A binder for this site on a gammaproteobacterial DksA/TraR C4-type zinc finger domain protein faces a surface of mixed chemistry. Hydrophobic side chains on the target's helices lie among acidic and basic ones, so covering the greasy patch means also accommodating charges of both signs.

The target sequence is: MPAEAELTSAEIKELFDLLLSKREMLESQLSESRDALKPVALDQTLQGRVSRMDAIQQQGVAVSAHKHTSTTLQKVASALKRFETQEFGYCRKCEEPIGYGRLKAQPESALCLSCQSSLDNQ

The starting design, an 80-residue minibinder, is: SRRRRRYFKLPREEIREEFRRLAEEEGFPEEEIERGLEDAVFYVKAMGAMEAEGEDEEERRERRREFLREFLEAIRRLRR

The two are predicted to dock like this:
Amino acid sequence: MPAEAELTSAEIKELFDLLLSKREMLESQLSESRDALKPVALDQTLQGRVSRMDAIQQQGVAVSAHKHTSTTLQKVASALKRFETQEFGYCRKCEEPIGYGRLKAQPESALCLSCQSSLDNQ
Amino acid sequence: SRRRRRYFKLPREEIREEFRRLAEEEGFPEEEIERGLEDAVFYVKAMGAMEAEGEDEEERRERRREFLREFLEAIRRLRR
């Protein structure tokens, strides 16, 4: 299979802007999620119990989304730091180019598809 | 293997100082300037590593200012 090409200057600019935008979006989502994680008040009436069960289910979804957003934000921040050391765009395991296509879809990726696939199958 | 480019050490503090000066001149609020200091370093060092062959120091400085202005434009787009 042909090796992925190194990123051009224009691609680096585009992906940097994409990471900044994604960081802003994720930070905003975390701020909103923190408000949604407040404890649900208990109501012992029948109507309150039914309404509370729906709220508890919704809170569980919000907690899971918050964790995913936080993890993704950490990956975005790490990707931005790699610009300083000229490591952005290269797989942290094999050091080959990750490729524009993968980075366009997930700019926070630290591994190429091959290395990510190998890690996932362990 | 990753190709290593010959690279002059770009002092982080000079990049931060230049970013601050440009951002203040363009009227950015202090909070946005502080938030952008590290990102400005990241961007300039990445773009500087792609430098054109044969540039002298003055050309490098002007190109760094251009990179910083590009970054400021990116921040402006994100304000919304």
């Amino acid at each position: 299979m042909p090796a992925e090409a190194e990123l051009t200057s224009a691609e680096i600019k585009e992906l940097f802007d994409l990471l900044l935008s994604k960081r802003e979006m994720l930070e905003s989502q975390l701020s909103e999620s923190r408000d949604a994680l407040k404890p649900v008040a208990l109501d012992q009436t029948l109507q309150g119990r039914v309404s509370r069960m729906d709220a508890i289910q919704q809170q569980g979804v919000a907690v899971s989304a918050h964790k995913h957003t936080s993890t993704t934000l950490q990956k975005v921040a790490s990707a931005l730091k790699r610009f300083e050391t000229q490591e952005f765009g290269y797989c942290r395991k094999c050091e080959e180019p990750i490729g524009y296509g993968r980075l366009k879809a997930q700019p926070e990726s630290a591994l190429c598809l091959s290395c990510q696939s190998s890690l996932d199958n362990q | 293997s990753r190709r290593r480019r010959r690279y002059f050490k770009l002092p982080r503090e000079e990049i931060r100082e230049e970013f601050r000066r440009l951002a203040e001149e363009e009227g950015f609020p202090e909070e946005e300037i502080e938030r952008g200091l590290e990102d400005a370093v990241f961007y300039v060092k990445a773009m500087g590593a792609m430098e054109a062959e044969g540039e002298d120091e003055e050309e490098r400085r002007e190109r760094r200012r251009e990179f910083l202005r590009e970054f400021l434009e990116a921040i402006r787009r994100l304000r919304r």

Every structure and outcome here is a computed prediction, untested by experiment.

The binder's second and third helices cover target Ile12, Phe16, Leu20 and Phe83, with salt bridges around the edge. Each mutant is made from, and compared with, the current lead, initially this design. All edits are to the binder, and they are kept only when the mutant scores above the lead.

The first mutant changes serine 1 to lysine, phenylalanine 42 to aspartate, tyrosine 43 to arginine and lysine 45 to tyrosine, and scores far below the start. It has no reliably predicted placement. Both original rings lie against target Phe16, so putting charges there is a plausible cause.

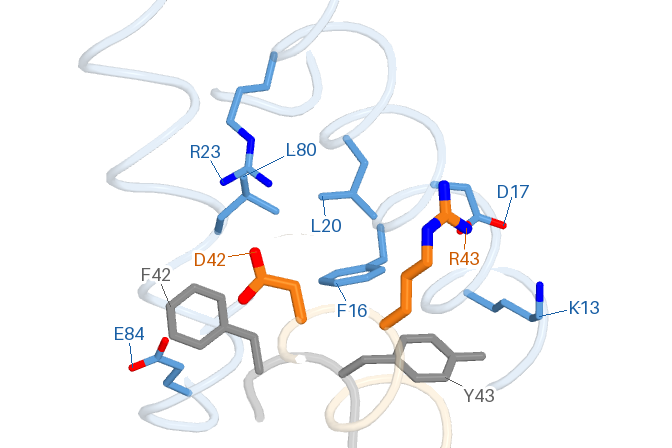
Phenylalanine 42 to aspartate and tyrosine 43 to arginine, with old side chains gray, new ones orange, and target residues including Lys13, Phe16 and Glu84 blue. In every panel, a dashed line is a polar contact in that particular model; the discussion ignores those that don't recur across predictions.

Serine 1 to histidine, aspartate 39 to tryptophan and alanine 46 to threonine together score far below the lead. The docking is again uncertain. Tryptophan cannot replace binder Asp39's salt bridge to target Arg23, and branched threonine may fit poorly against target Phe83.

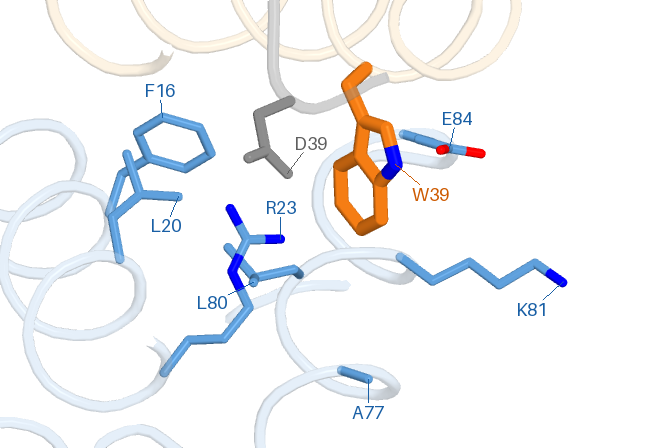
Aspartate 39 to tryptophan, with target Phe16, Leu20 and Arg23.

With arginine 35 to methionine and alanine 74 to glycine, the mutant scores far below the lead. No dependable complex emerges. Methionine lacks the charge that pairs with target Glu24 and Glu27, but the trouble could instead be glycine loosening the binder's third helix.

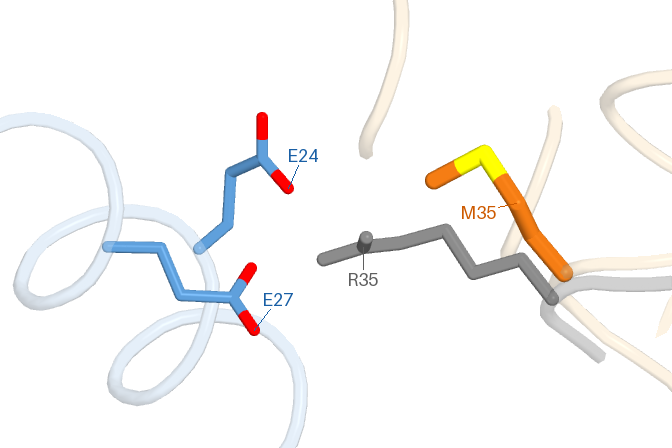
Arginine 35 to methionine, beside target Glu24 and Glu27.

Changing glycine 36 to histidine, phenylalanine 42 to alanine and tyrosine 43 to phenylalanine scores above the start, giving a new lead. Binder Ala42 still meets target Phe16 and Glu84 but gives up Leu80 and Lys81. Binder Phe43 keeps a ring on target Lys13 and Phe16, while the histidine just grazes target Arg23. Less bulk may let the second helix seat better, though no edit is isolated.

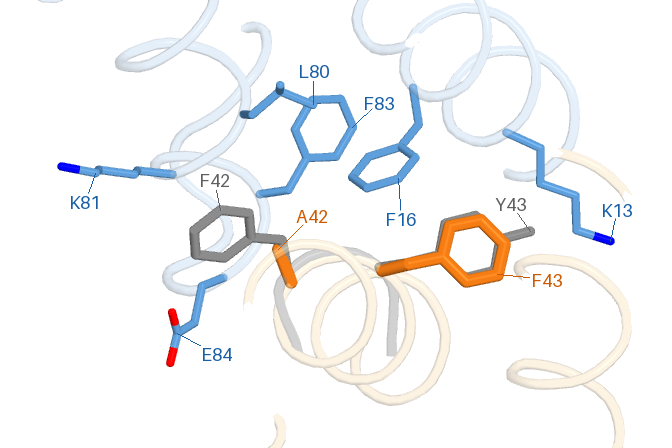
Phenylalanine 42 to alanine and tyrosine 43 to phenylalanine, with target Lys13, Phe16 and Glu84.

Glutamate 32 to valine with methionine 47 to leucine scores above the current lead, and both carry forward. Binder Leu47 adds target Ile12 to the existing contact with Lys13, and binder Asp39 now reaches target Phe16. Position 32 stays off the interface, making the leucine's hydrophobic fit the likelier explanation.

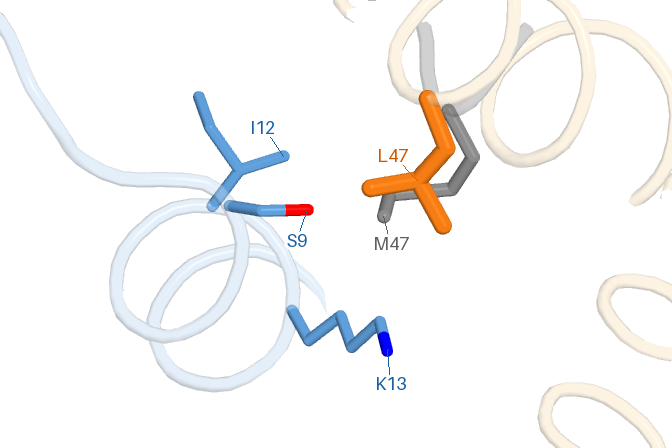
Methionine 47 to leucine, with target Ser9, Ile12 and Lys13.

Next come aspartate 39 to glutamine and alanine 46 to methionine, which score below the lead. The salt bridge to target Arg23 becomes a hydrogen bond. The methionine extends from target Phe83 to Ile12 and Gln86, but binder Ala42 shifts from target Phe16 to Phe83, suggesting that the bulk displaces the helix.

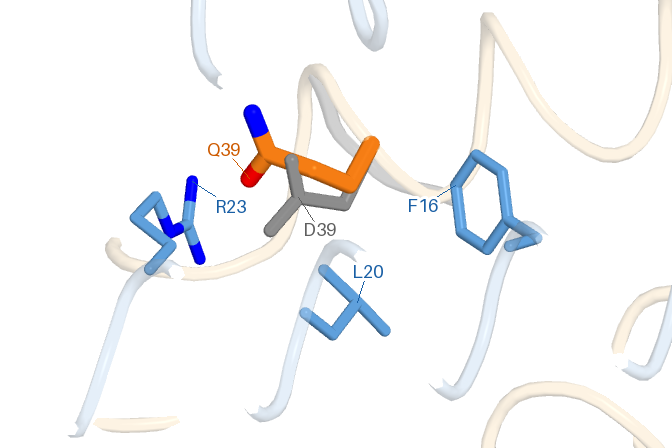
Aspartate 39 to glutamine, with target Phe16, Leu20 and Arg23.

A mutant carrying arginine 12 to serine, valine 41 to leucine, leucine 47 to methionine and glutamate 70 to glutamine scores far below the lead. Salt bridges to target Glu84 and Lys13 disappear, and binder Leu41 and Met47 only skim the surface their predecessors sat against. The losses probably add up.

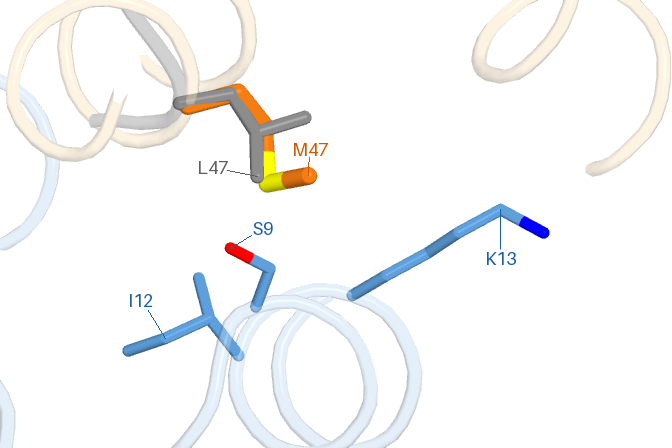
Leucine 47 to methionine, with target Ser9, Ile12 and Lys13.

Tyrosine 7 to glutamate, lysine 45 to alanine and arginine 60 to lysine score about level with the lead, which stays. Binder Ala45 loses the salt bridge to target Glu84 but still rests on it and keeps the backbone hydrogen bond to target Gln86. That lysine's charge appears dispensable, and the other two positions make no lasting contact.

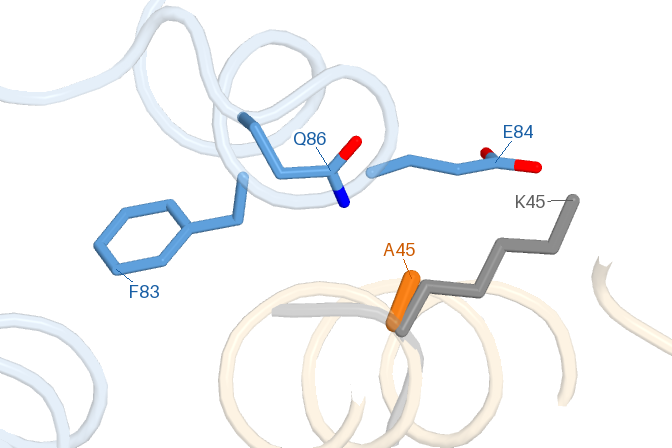
Lysine 45 to alanine, with target Phe83, Glu84 and Gln86.

Combining lysine 9 to isoleucine, lysine 45 to alanine, glycine 48 to methionine and alanine 74 to methionine scores above the lead, and this mutant replaces it. Where binder Ala74 merely brushed target Asp17, Met74 lies across target Phe16, Asp17 and Leu20. Binder Glu51 also gains a hydrogen bond to target Ser9. Fuller coverage of the patch is an attractive explanation, although binder Ile9 and Met48, both off the interface, could help the fold.

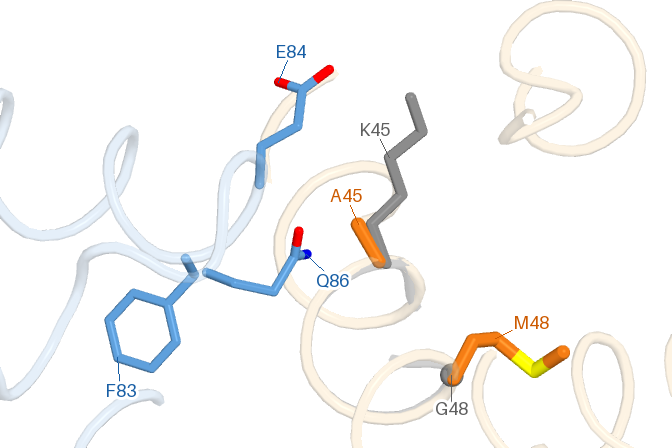
Lysine 45 to alanine and glycine 48 to methionine, with target Phe83, Glu84 and Gln86.

Alanine 45 to tyrosine, alanine 46 to tyrosine, methionine 74 to aspartate and arginine 77 to histidine score far below the new lead. Binder Tyr46 reaches additional target residues, including Phe88, but position 45 loses its backbone hydrogen bond. Target Asp17 loses its arginine partner and faces a carboxylate where methionine covered the patch, an arrangement likely to be repulsive.

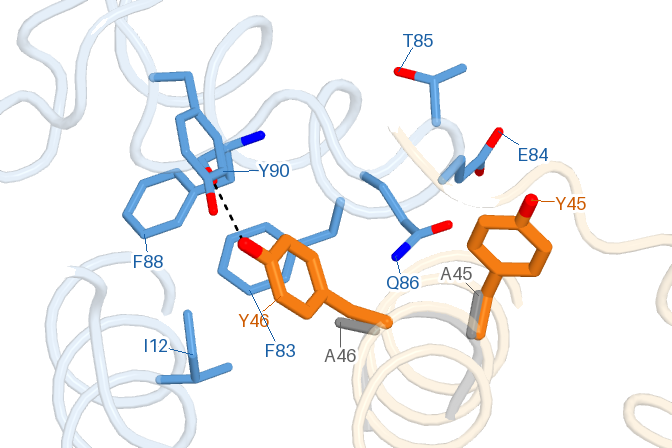
Alanine 45 to tyrosine and alanine 46 to tyrosine, with target Phe83, Glu84, Gln86 and Phe88.

The mutant with arginine 2 to valine, arginine 12 to leucine, phenylalanine 43 to glutamine and glutamate 70 to alanine scores far below the lead. Its position on the target is unresolved. The edits remove a ring from target Phe16 and the charged partners of target Glu84 and Lys13, any of which could matter.

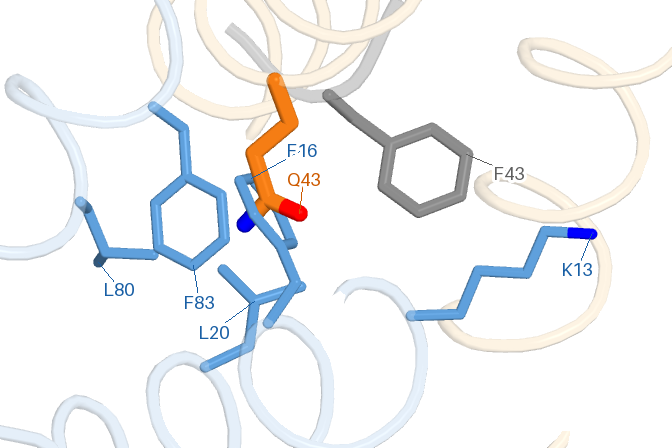
Phenylalanine 43 to glutamine, overlaid on the earlier design's pose, with target Lys13, Phe16 and Phe83.

Pairing phenylalanine 43 to leucine with leucine 47 to arginine scores far below the lead. Binder Leu43 retains target Phe16 but not Lys13. The arginine forms a salt bridge with target Asp17 while leaving Ser9 and Ile12, so the new ion pair seems a poor exchange for the packing lost.

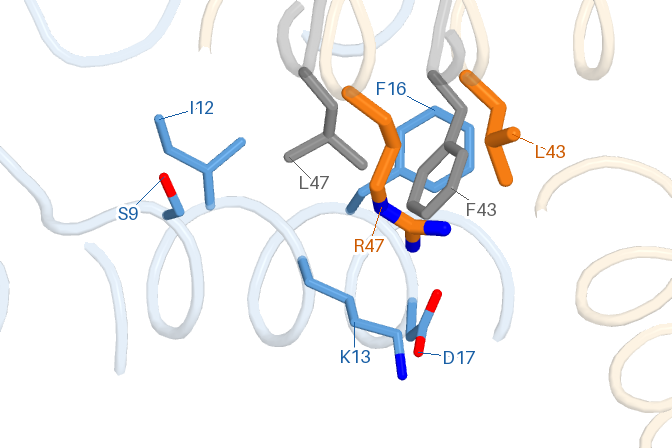
Phenylalanine 43 to leucine and leucine 47 to arginine, with target Ile12, Lys13, Phe16 and Asp17.

Arginine 12 to alanine, arginine 35 to glutamate, aspartate 39 to glutamate and glutamate 70 to methionine give a mutant that scores below the lead. Binder Glu39 preserves the bridge to target Arg23 but comes away from Phe16 and Leu20. Bridges to target Lys13, Glu24, Glu27 and Glu84 also go, so the cost may lie in packing, charge or both.

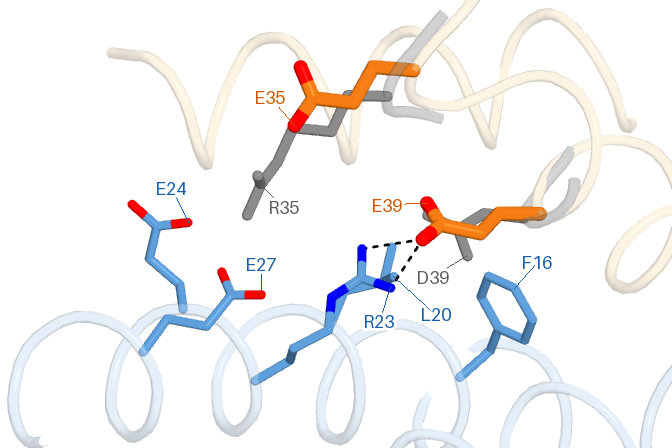
Arginine 35 to glutamate and aspartate 39 to glutamate, with target Leu20, Arg23, Glu24 and Glu27.

With alanine 42 to serine, phenylalanine 43 to tyrosine, glutamate 51 to isoleucine and phenylalanine 71 to leucine, the design scores on a par with the lead and is not kept. Binder Ser42 and Tyr43 preserve their contacts, consistent with a small residue beside an aromatic one being sufficient. Position 51's hydrogen bond to target Ser9 and position 71's contact with target Leu20 vanish at no evident net cost.

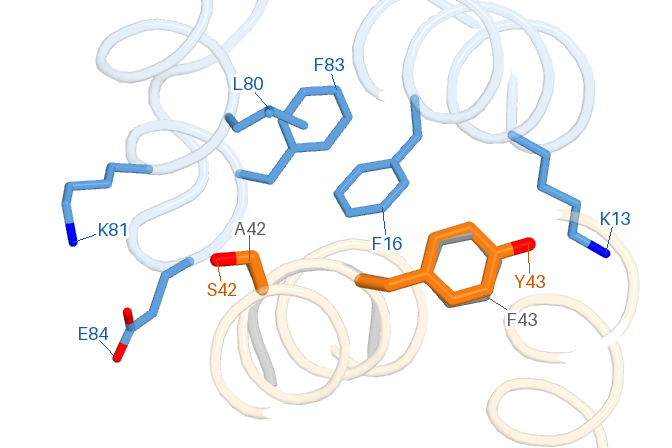
Alanine 42 to serine and phenylalanine 43 to tyrosine, with target Lys13, Phe16 and Glu84.

Arginine 3 to histidine plus phenylalanine 43 to asparagine scores far below the lead. The binder cannot be placed with confidence. Since its Arg3 has no stable target contact, suspicion falls on position 43, where a short polar amide is unlikely to substitute for a ring against target Lys13 and Phe16.

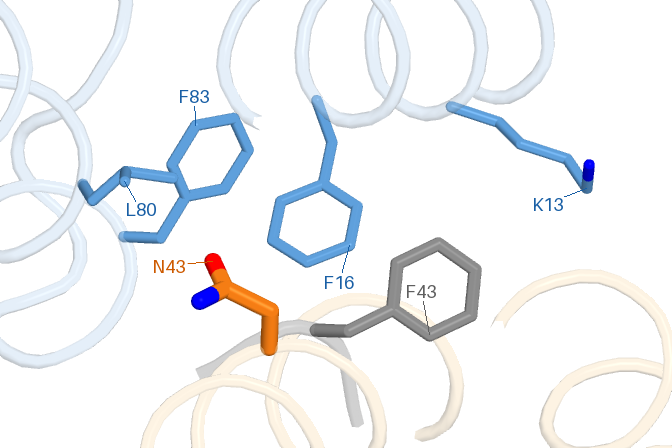
Phenylalanine 43 to asparagine, with target Lys13, Phe16, Leu80 and Phe83.

Taken together, arginine 12 to proline, alanine 42 to isoleucine, glutamate 70 to methionine and leucine 78 to histidine score below the lead. The isoleucine adds target Phe83, the histidine hydrogen-bonds to target Asp17 and Ser21, and binder Glu51 picks up target Lys13. However, binder positions 12, 35 and 70 lose their salt bridges, and proline may disturb the first helix.

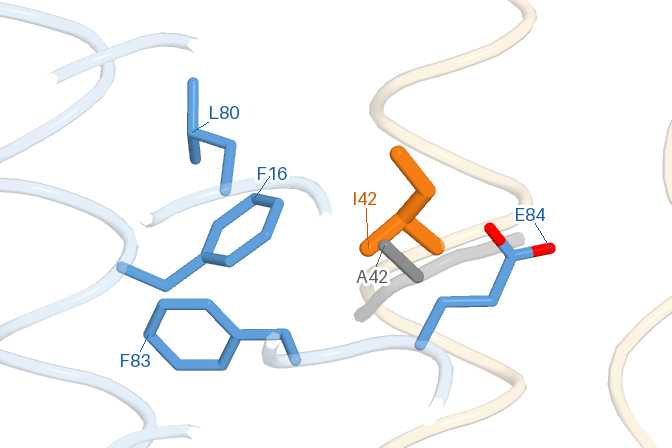
Alanine 42 to isoleucine, with target Phe16, Leu80, Phe83 and Glu84.

Changing arginine 35 to tyrosine, histidine 36 to serine, valine 41 to tyrosine and glutamate 70 to arginine scores below the lead. Binder Tyr35 trades salt bridges for a hydrogen bond to target Glu27 and contact with Arg23. Binder Arg70 puts positive charge beside target Lys13, while binder Asp39 and Ala42 slip off target Phe16. Both the repulsion and the looser center may contribute.

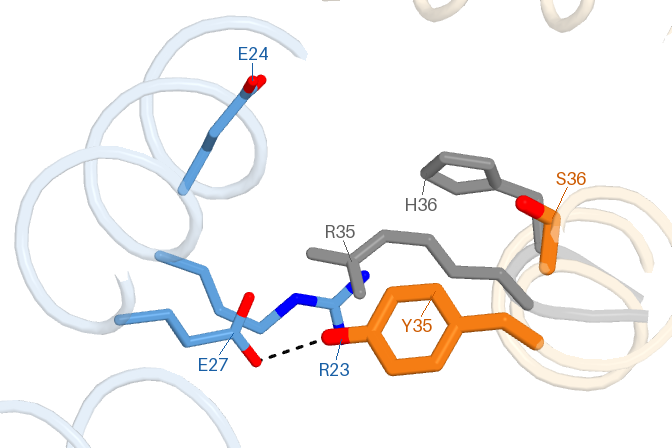
Arginine 35 to tyrosine and histidine 36 to serine, with target Arg23, Glu24 and Glu27.

Alanine 45 to tryptophan, leucine 47 to isoleucine, methionine 50 to glutamine and glycine 54 to proline score below the lead. The tryptophan hydrogen-bonds to the backbone of target Glu84, but binder Arg12 loses its bridge to that residue and Val41 its packing. Binder positions 47 and 50 both release target Ser9, and position 50 also releases Thr8, suggesting a poorer seat for this end of the helix.

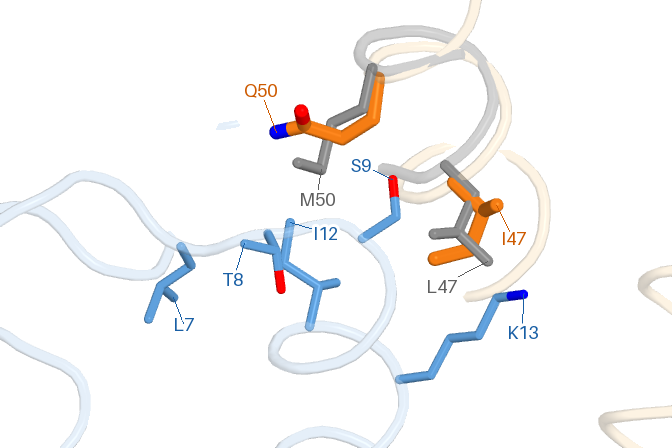
Leucine 47 to isoleucine and methionine 50 to glutamine, with target Thr8, Ser9, Ile12 and Lys13.

The combination of arginine 5 to histidine and arginine 35 to aspartate scores about the same as the lead, which is retained. Binder position 5 stays off the interface, while Asp35 abandons target Glu24 and Glu27 and binder Glu51 leaves target Ser9. Those peripheral polar contacts apparently contribute little.

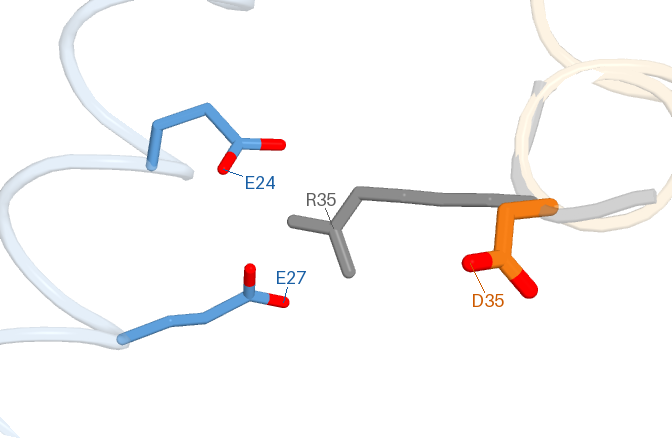
Arginine 35 to aspartate, with target Glu24 and Glu27.

The best design overall is the lead established by the ninth mutant, which scores far above the start and has a confidently predicted interface: SRRRRRYFILPREEIREEFRRLAEEEGFPEEVIERHLEDAVAFVAALMAMEAEGEDEEERRERRREFLREFLEMIRRLRR

It differs from the starting binder in carrying Ile9, Val32, His36, Ala42, Phe43, Ala45, Leu47, Met48 and Met74.

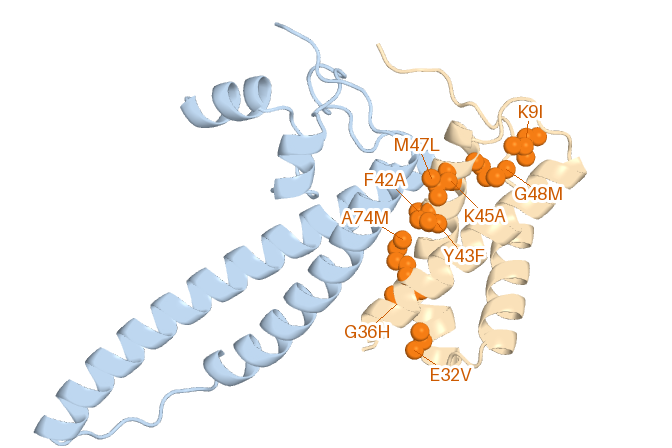
The final complex, with the target pale blue, the binder pale orange and side chains that differ from the start as orange spheres.

For this target, the predictions favor a closely fitted hydrophobic center. The clearest preference is for phenylalanine or tyrosine at binder position 43, against target Lys13 and Phe16: every mutant lacking that ring scores far below its lead, though each has other edits too. Around it, the favored binder has Leu47 and Met50 over target Ser9 and Ile12, and Met74 and a hydrophobic residue at 71 over target Phe16 and Leu20. Small side chains suit binder positions 42, 45 and 46, where enlarging the alanines to bulky residues can add contacts but never accompanies an improvement.

At the rim, the predictions favor keeping binder Asp39 opposite target Arg23, binder Glu70 opposite target Lys13, binder Arg77 opposite target Asp17 and binder Arg12 opposite target Glu84, although none of these pairs is tested alone. The salt bridges from binder positions 35 and 45 appear optional. What the predictions disfavor is charged or amide side chains in place of the central hydrophobic ones, an acid facing target Asp17, and a base facing target Lys13.